Fitting a nanobody to an archaeal acylphosphatase

The surface this nanobody covered on acylphosphatase from Haloarcula marismortui ran from a loop and an arginine-bearing helix across to an acidic turn and the tryptophan that ends the chain. Every structure and binding verdict here was computed, not measured.

The target sequence: MAHTRAHVFVSGRVQGVYYRATTRERAQDQGVNGWVRNLDDGRVEAVFEGPDADVEAMVEFCHEGSERANVTDVEVEYEDPEGVDGFEVRW

The starting nanobody: QLQLVESGGGLVQAGGSLRLSCTASGSYTAIGWFRQGPGKEREFVAYIDVNEGIAYYADSVKGRFTISRDNAKNTLYLQMNSLKSEDTAVYYCAAKVWVGSLQVPVWGKGTRVTVSS

Co-folded model of the target and the binder:
Amino acid sequence: MAHTRAHVFVSGRVQGVYYRATTRERAQDQGVNGWVRNLDDGRVEAVFEGPDADVEAMVEFCHEGSERANVTDVEVEYEDPEGVDGFEVRW
Amino acid sequence: QLQLVESGGGLVQAGGSLRLSCTASGSYTAIGWFRQGPGKEREFVAYIDVNEGIAYYADSVKGRFTISRDNAKNTLYLQMNSLKSEDTAVYYCAAKVWVGSLQVPVWGKGTRVTVSS
């Protein structure tokens, strides 16, 4: 079973629009571990860790985000899994 | 300049409750609580995003802790119930504020919570 970790940076109108809360809800529904946070420069940063198909679904979700978001770019780096448990919104 | 002043820390028995306060005024985009236990890194506890108006909690405190804000008093609260020895830490109030084009953290001095068995 392939297990992957995606490290994602999302640009656009993505802060203050429920992006992080929507991401957590979707990750919890998919059983994907990781975290999401707002960066100081206005981007959203996330990590998704789990089975390949579920992680790819989360990466695809990042292109849409929450209903009020306007995503202009999604940068993805794949990394070795670190064994993150659960999914949280970070500071 | 924003200043954060915590109060409400102390010694409490396991299973007990405490309420922490943080007086804050001025502009910020998020405000919340962090903690640092013995030999541990500072960790997130809970915060409120001002634009969204919703609270976020660390999994370790969800269901036991409640964050709230009284805007008339410029005060942030952390109600801590069902306290465990693992909750022993220095608790810090923290806020994000704009400095130029970046949001930077401002930290309080902390208030100590000790949970005894």

Numbering is sequential along each chain, not by an antibody scheme. At the start, binder residues A30, F34, Y47 and K96 surrounded target W91. The binder's D49 and E52 formed salt bridges with target R20, its K96 paired with target D40, and its I54 and Y56 lay against target Y18 and the helix, respectively. A script chose the mutations, applying each step to the running best.

Step 1 tested G32F, which was predicted to come out far behind the starting design. The glycine had only grazed target W91, and with phenylalanine there the binder could not be placed reliably. A large ring probably did not fit where there had been no side chain.

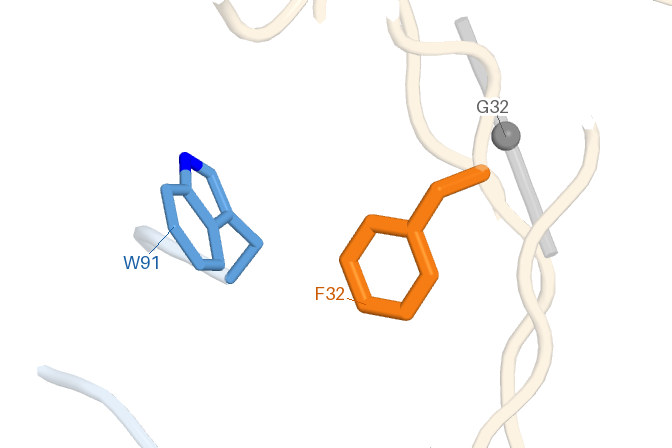
G32F beside target W91, with the old residue in gray, the new one in orange and the target in blue. The close-ups each come from a single predicted structure, whose polar contacts are dashed; a bond that most other predictions lack is treated as absent in the text.

With Y47S, D49W and Y56M in step 2, the modelled association seemed to deteriorate, and no dependable pose emerged. All three original residues had touched target R20, through a hydrogen bond, a salt bridge and packing, respectively. Stripping the arginine of those partners was a plausible cause, though no single mutation could be blamed.

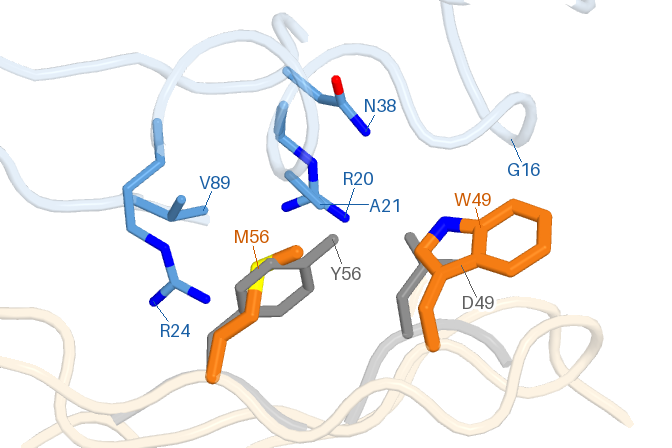
Y56M and D49W with target residues including R20, A21, R24 and V89.

Once Y47F was in the sequence at step 3, predicted affinity was higher. Removing the hydroxyl cost the hydrogen bonds to target R20 and the R90 backbone, but the ring rested against target R90 and W91, and binder E52 gained a hydrogen bond to the target's V17 backbone. Aromatic packing apparently mattered more here than the hydroxyl. This became the running best.

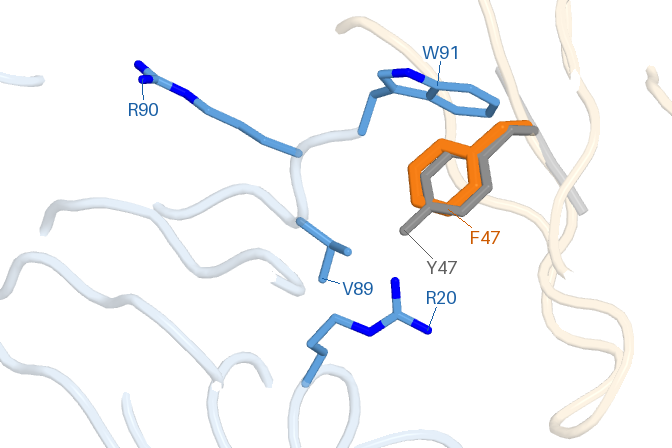
Y47F among target R20, V89, R90 and W91.

Carrying A95R in step 4, the binder was impaired in predicted binding, and the mutation was dropped. Arginine, like alanine, only brushed target W91. Binder E52 lost its new bond to target V17, and binder D59 came near target E88, a meeting of negative charges that may have contributed.

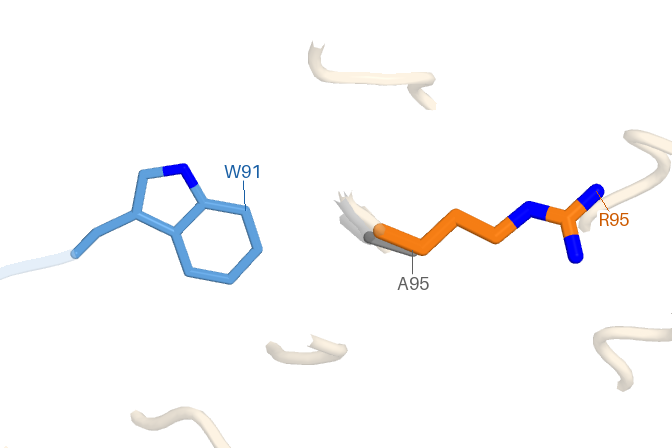
A95R near target W91.

Step 5 combined F47Y, L102R and P105T, which probably bound better than the running best, according to the model. The restored tyrosine recovered its hydrogen bonds to target R20 and the R90 backbone. Threonine 105 packed against target W91 and hydrogen-bonded to it, where proline had made no lasting contact. Arginine 102 only skimmed target D40 and D41, whereas leucine had leaned on D41.

The salt bridge from binder K96 to target D40 also showed up again, while E52's bond to target V17 went. The added contact with the tryptophan was an attractive explanation, but nothing isolated it. All three mutations were carried forward.

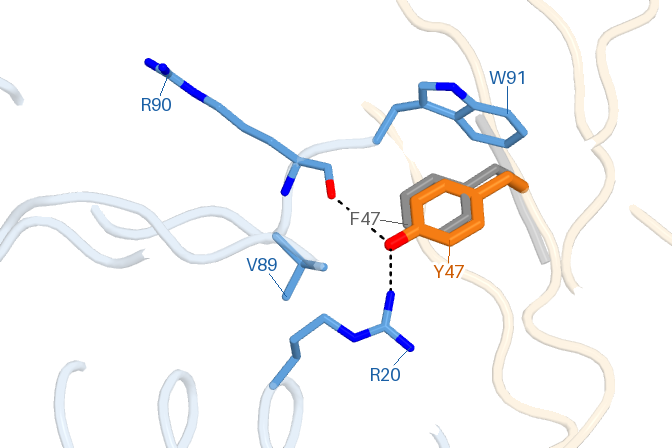
F47Y with target R20, V89, R90 and W91.

Step 6 tried A30Y, and binding held about steady, per the model. Tyrosine sat against target W91 as alanine had, while binder T105 lost its hydrogen bond to that residue. The position seemed to have room for a ring without profiting from it, and the running best stayed as it was.

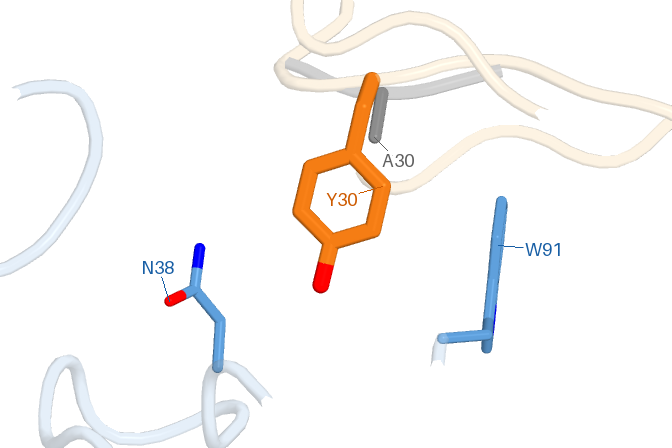
A30Y beside target N38 and W91.

When D49W, E52Y and W98D were tested in step 7, the prediction put them far behind the running best, with no trustworthy placement. Aromatic rings replaced both carboxylates that had paired with target R20. Binder W98 had lightly touched target D40 and G42, so an aspartate there may also have brought repulsion.

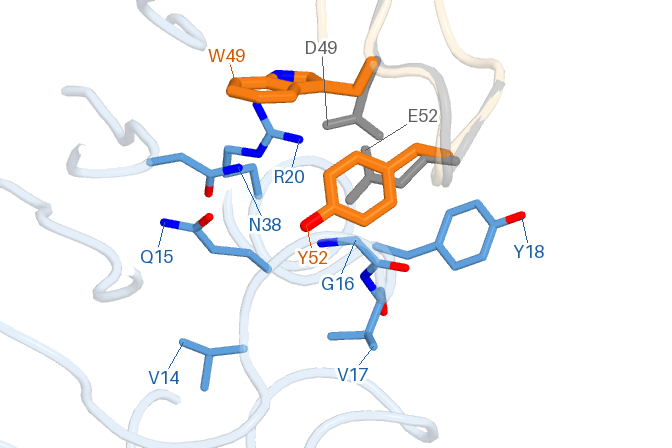
E52Y and D49W laid onto the earlier design's pose, near target G16, Y18 and R20.

With Y47P, E52R and K96G in step 8, the computed association seemed to deteriorate sharply, leaving no credible pose. The mutations removed the ring that had met target R90 and W91, put a positive charge where glutamate had paired with target R20, and deleted the lysine that had reached target D40. Any of these could have been costly.

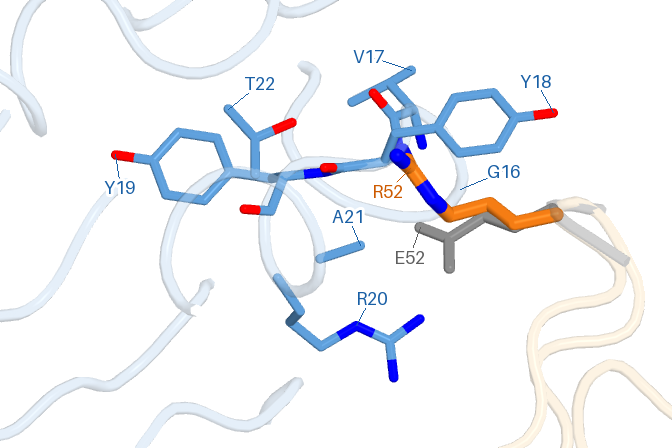
E52R laid onto the earlier design's pose, alongside target G16 through T22.

Once A30W, E52Q and S101H were in place at step 9, expected affinity was lower. The binder shifted, with W30 spreading over target V89, R90 and W91, and H101 grazing target Q15 where serine had grazed D40 and D41. Neutral Q52 kept none of the glutamate's hold on target G16, Y18 and R20. Binder Y47 lost its hydrogen bonds and D49 its salt bridge, and new contacts from binder W98 and R102 apparently did not compensate.

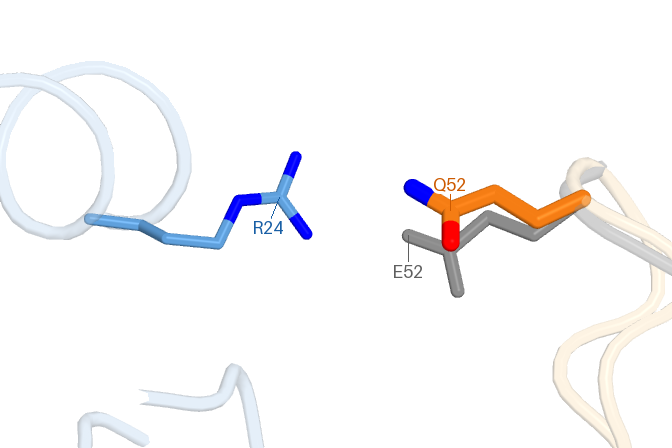
E52Q near target R24, with the old binder laid onto the new pose.

Carrying K96L in step 10, the binder was severely impaired in modelled binding and had no reliable pose. Lysine had done two jobs, pairing with target D40 and lying against target W91. Leucine offered hydrocarbon but neither the charge nor the reach, which suggested that a greasy side chain alone was not enough here.

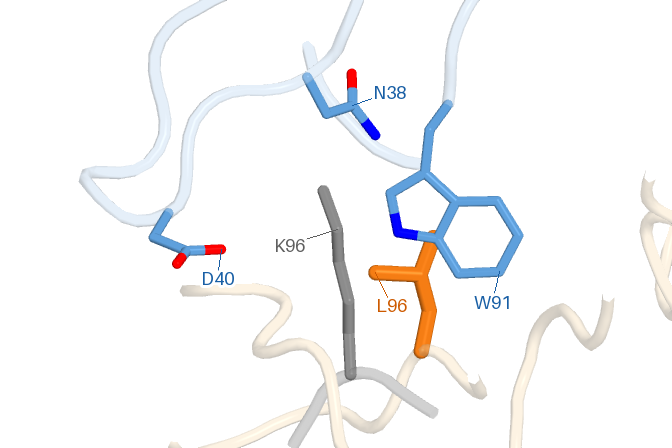
K96L with target N38, D40 and W91.

Relative to the running best, Y47F with A94Y in step 11 was predicted to bind far worse. Phenylalanine packed against target R20, V89 and W91 without the tyrosine's hydrogen bonds. Alanine 94 had nestled against target W91, but its larger replacement hardly reached it, and binder T105 lost its hydrogen bond. Since Y47F had helped earlier, A94Y was the likelier culprit, although the background had changed since then.

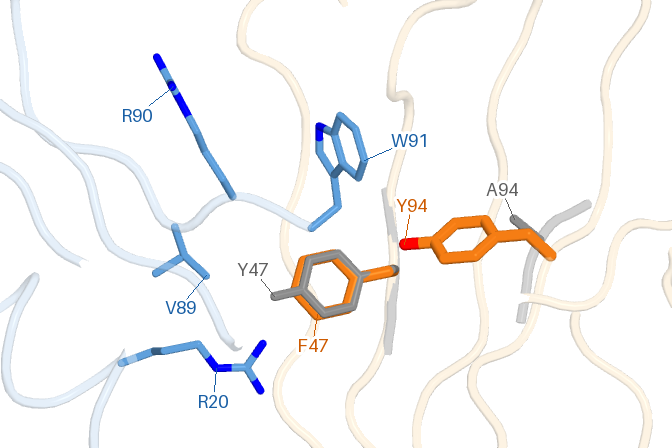
Y47F and A94Y around target R20, V89, R90 and W91.

Step 12 tried I31Y, and binding dropped in the model. Both side chains made only glancing contact with target W91. Binder Q103 gained a hydrogen bond to the target's L39 backbone, and binder T105 lost its bond to target W91. That same loss had been tolerated in step 6, so the contacts did not explain the drop.

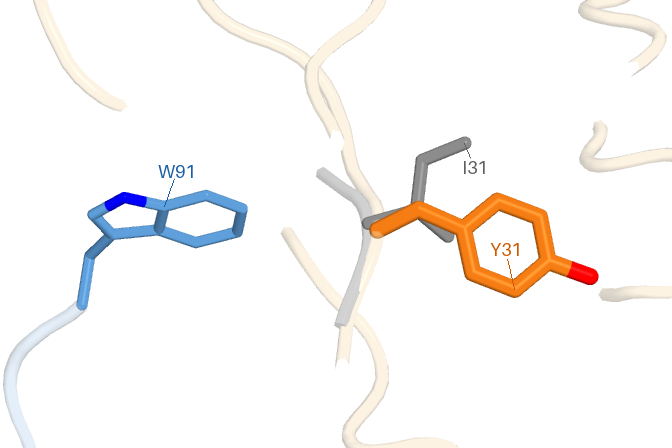
I31Y near target W91.

Tested in step 13, Q103R was expected to come out far behind the running best. Glutamine had hydrogen-bonded to target Q15 and made a backbone-to-backbone bond with target D40. Arginine kept only the packing against D40. A positive charge beside an aspartate might look promising, but no salt bridge formed, and the glutamine's hydrogen bonding seemed to suit the site better.

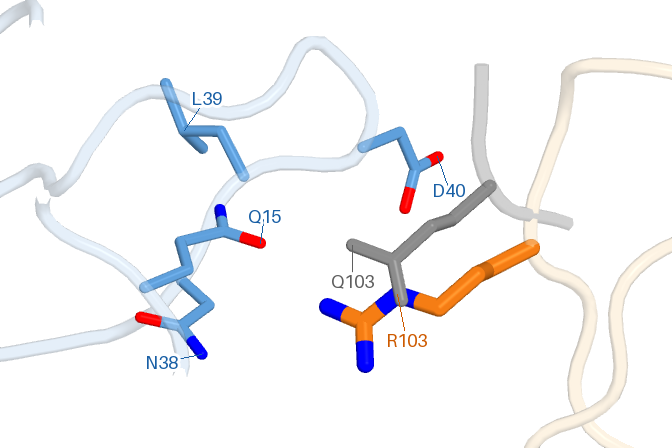
Q103R with target Q15, N38, L39 and D40.

With D49W and E52I in step 14, the predicted association seemed to deteriorate badly. Both salt bridges to target R20 vanished and the binder moved, leaving W49 against target V89 and I52 without a steady partner. Binder Y47 lost its hydrogen bonds and I54 left target Y18. Binder W98 and R102 found the same new contacts as in step 9, hinting that the acidic pair had helped set the binder's orientation.

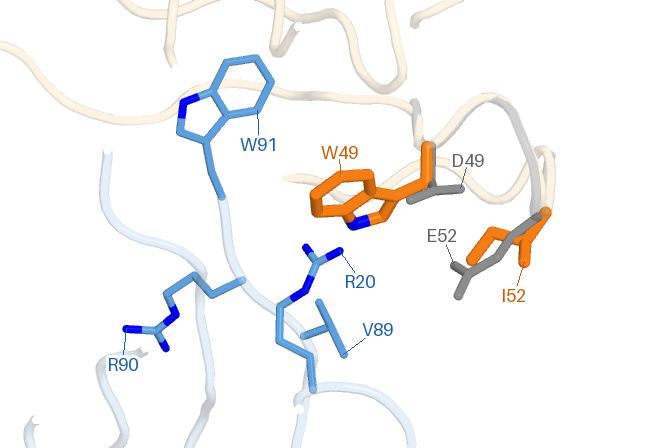
E52I and D49W with target R20, V89, R90 and W91, the old binder laid onto the new pose.

Once Y56T was in the sequence at step 15, computed affinity was lower. The ring's packing against target R24 and V89 gave way to a hydrogen bond with the V89 backbone. Binder F44 reached target W91 and E52 rearranged its bonds to the target loop, while binder I54 lost its packing and T105 its hydrogen bond. A small polar side chain was apparently a poor substitute for a broad ring.

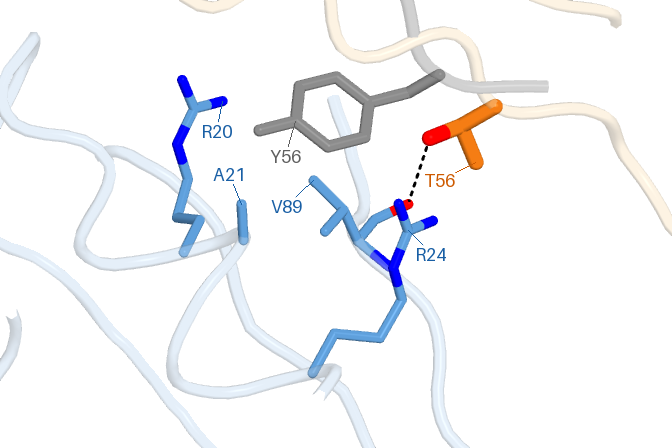
Y56T beside target R20, A21, R24 and V89.

Carrying N51D, E52D and R102L in step 16, the binder was greatly impaired in predicted binding, and its position became uncertain. Binder N51 and R102 had been marginal contacts, whereas E52 had engaged target G16, Y18 and R20. Aspartate kept the charge but may have been too short to serve them all, though the accompanying mutations left that unproven.

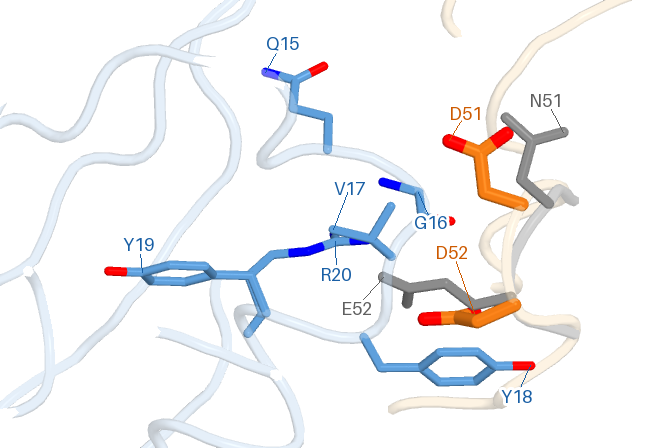
E52D and N51D laid onto the earlier design's pose, alongside target Q15 through R20.

Relative to the running best, Y47Q with Q103R in step 17 probably bound worse, as modelled. Glutamine 47 still reached the target's R90 backbone and W91 but lost the bond to R20. Arginine 103 again lost target Q15, though this time the backbone bond with target D40 survived, and binder Y56 gained contact with target A21. That may be why the setback was smaller than with Q103R alone.

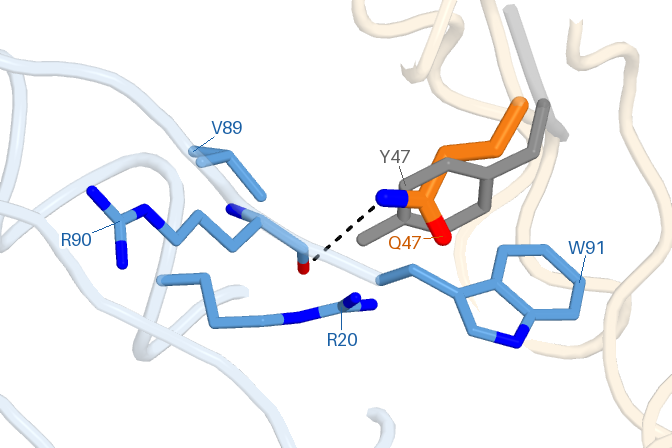
Y47Q among target R20, V89, R90 and W91.

Step 18 tried A30Y with A55P, and binding rose, per the model. Tyrosine 30 reached target N38 as well as W91, and binder E52 regained its bond to the target's V17 backbone, although T105 lost its hydrogen bond. Neither alanine nor proline at binder position 55 made steady contact. Because A30Y alone had been neutral, proline seemed to make the difference in this pairing, perhaps by stiffening the backbone between binder I54 and Y56. Both mutations were kept.

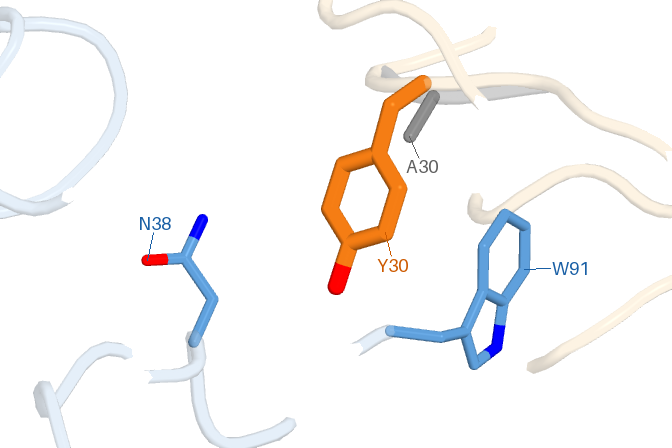
A30Y with target N38 and W91.

When Y30D, I54L and Y56R were tested in step 19, they were predicted to fall far behind the running best, without a convincing pose. The original residues had covered target N38, W91, Y18, R24 and V89. Swapping two rings for charges, including an arginine near target R24, plausibly spoiled that packing, but the individual effects could not be separated.

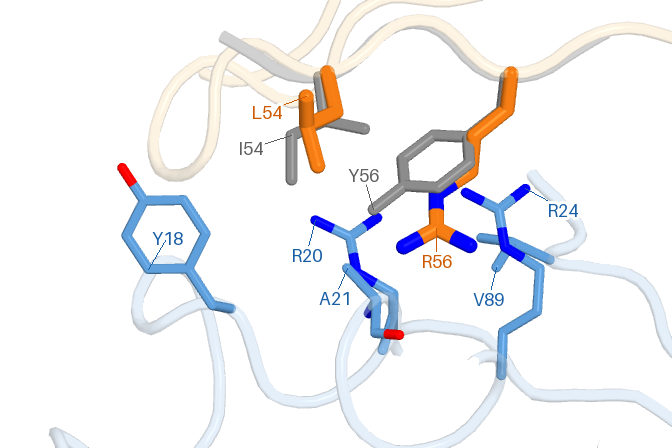
Y56R and I54L laid onto the earlier design's pose, near target Y18, R24 and V89.

The best design overall came from step 18. It differed from the start by A30Y, A55P, L102R and P105T, and was predicted to bind far better, with a confidently modelled interface.

Its sequence: QLQLVESGGGLVQAGGSLRLSCTASGSYTYIGWFRQGPGKEREFVAYIDVNEGIPYYADSVKGRFTISRDNAKNTLYLQMNSLKSEDTAVYYCAAKVWVGSRQVTVWGKGTRVTVSS

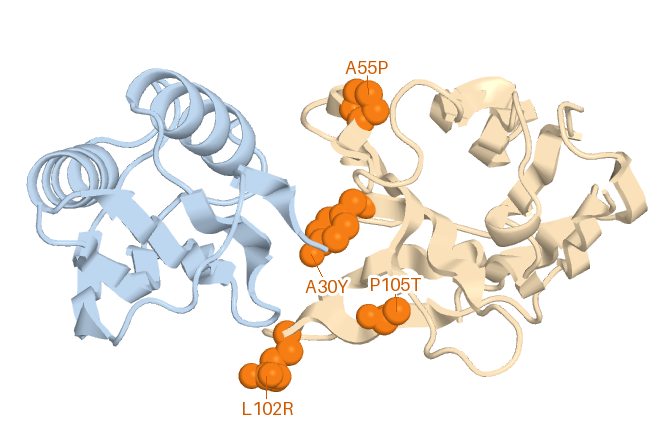
The whole final complex, with the target in pale blue, the binder in pale orange and side chains that differ from the start as orange spheres.

The predictions favored a binder that enclosed target W91 and matched the charges nearby. Around the tryptophan, that meant aromatic rings at binder positions 30, 34 and 47, with small residues at 32 and probably 94. Position 30 also accepted alanine, and position 47 took phenylalanine in the starting background. Target R20 was best served by binder D49 and E52, the glutamate also bonding to the backbone of target V17 and Y18. Target D40 called for lysine at binder position 96 and glutamine at 103, while binder I54 and Y56 supplied hydrophobic cover for target Y18, R24 and V89. Binder P55, R102 and T105 belonged to favored combinations, though none was tried alone.

The predictions disfavored larger side chains at binder positions 31, 32 and 95, leucine at 96, arginine at 103 and the loss of the ring at 56. Every combination that replaced D49 or E52 also fell behind, so the safest reading was to keep that acidic pair and explore around it.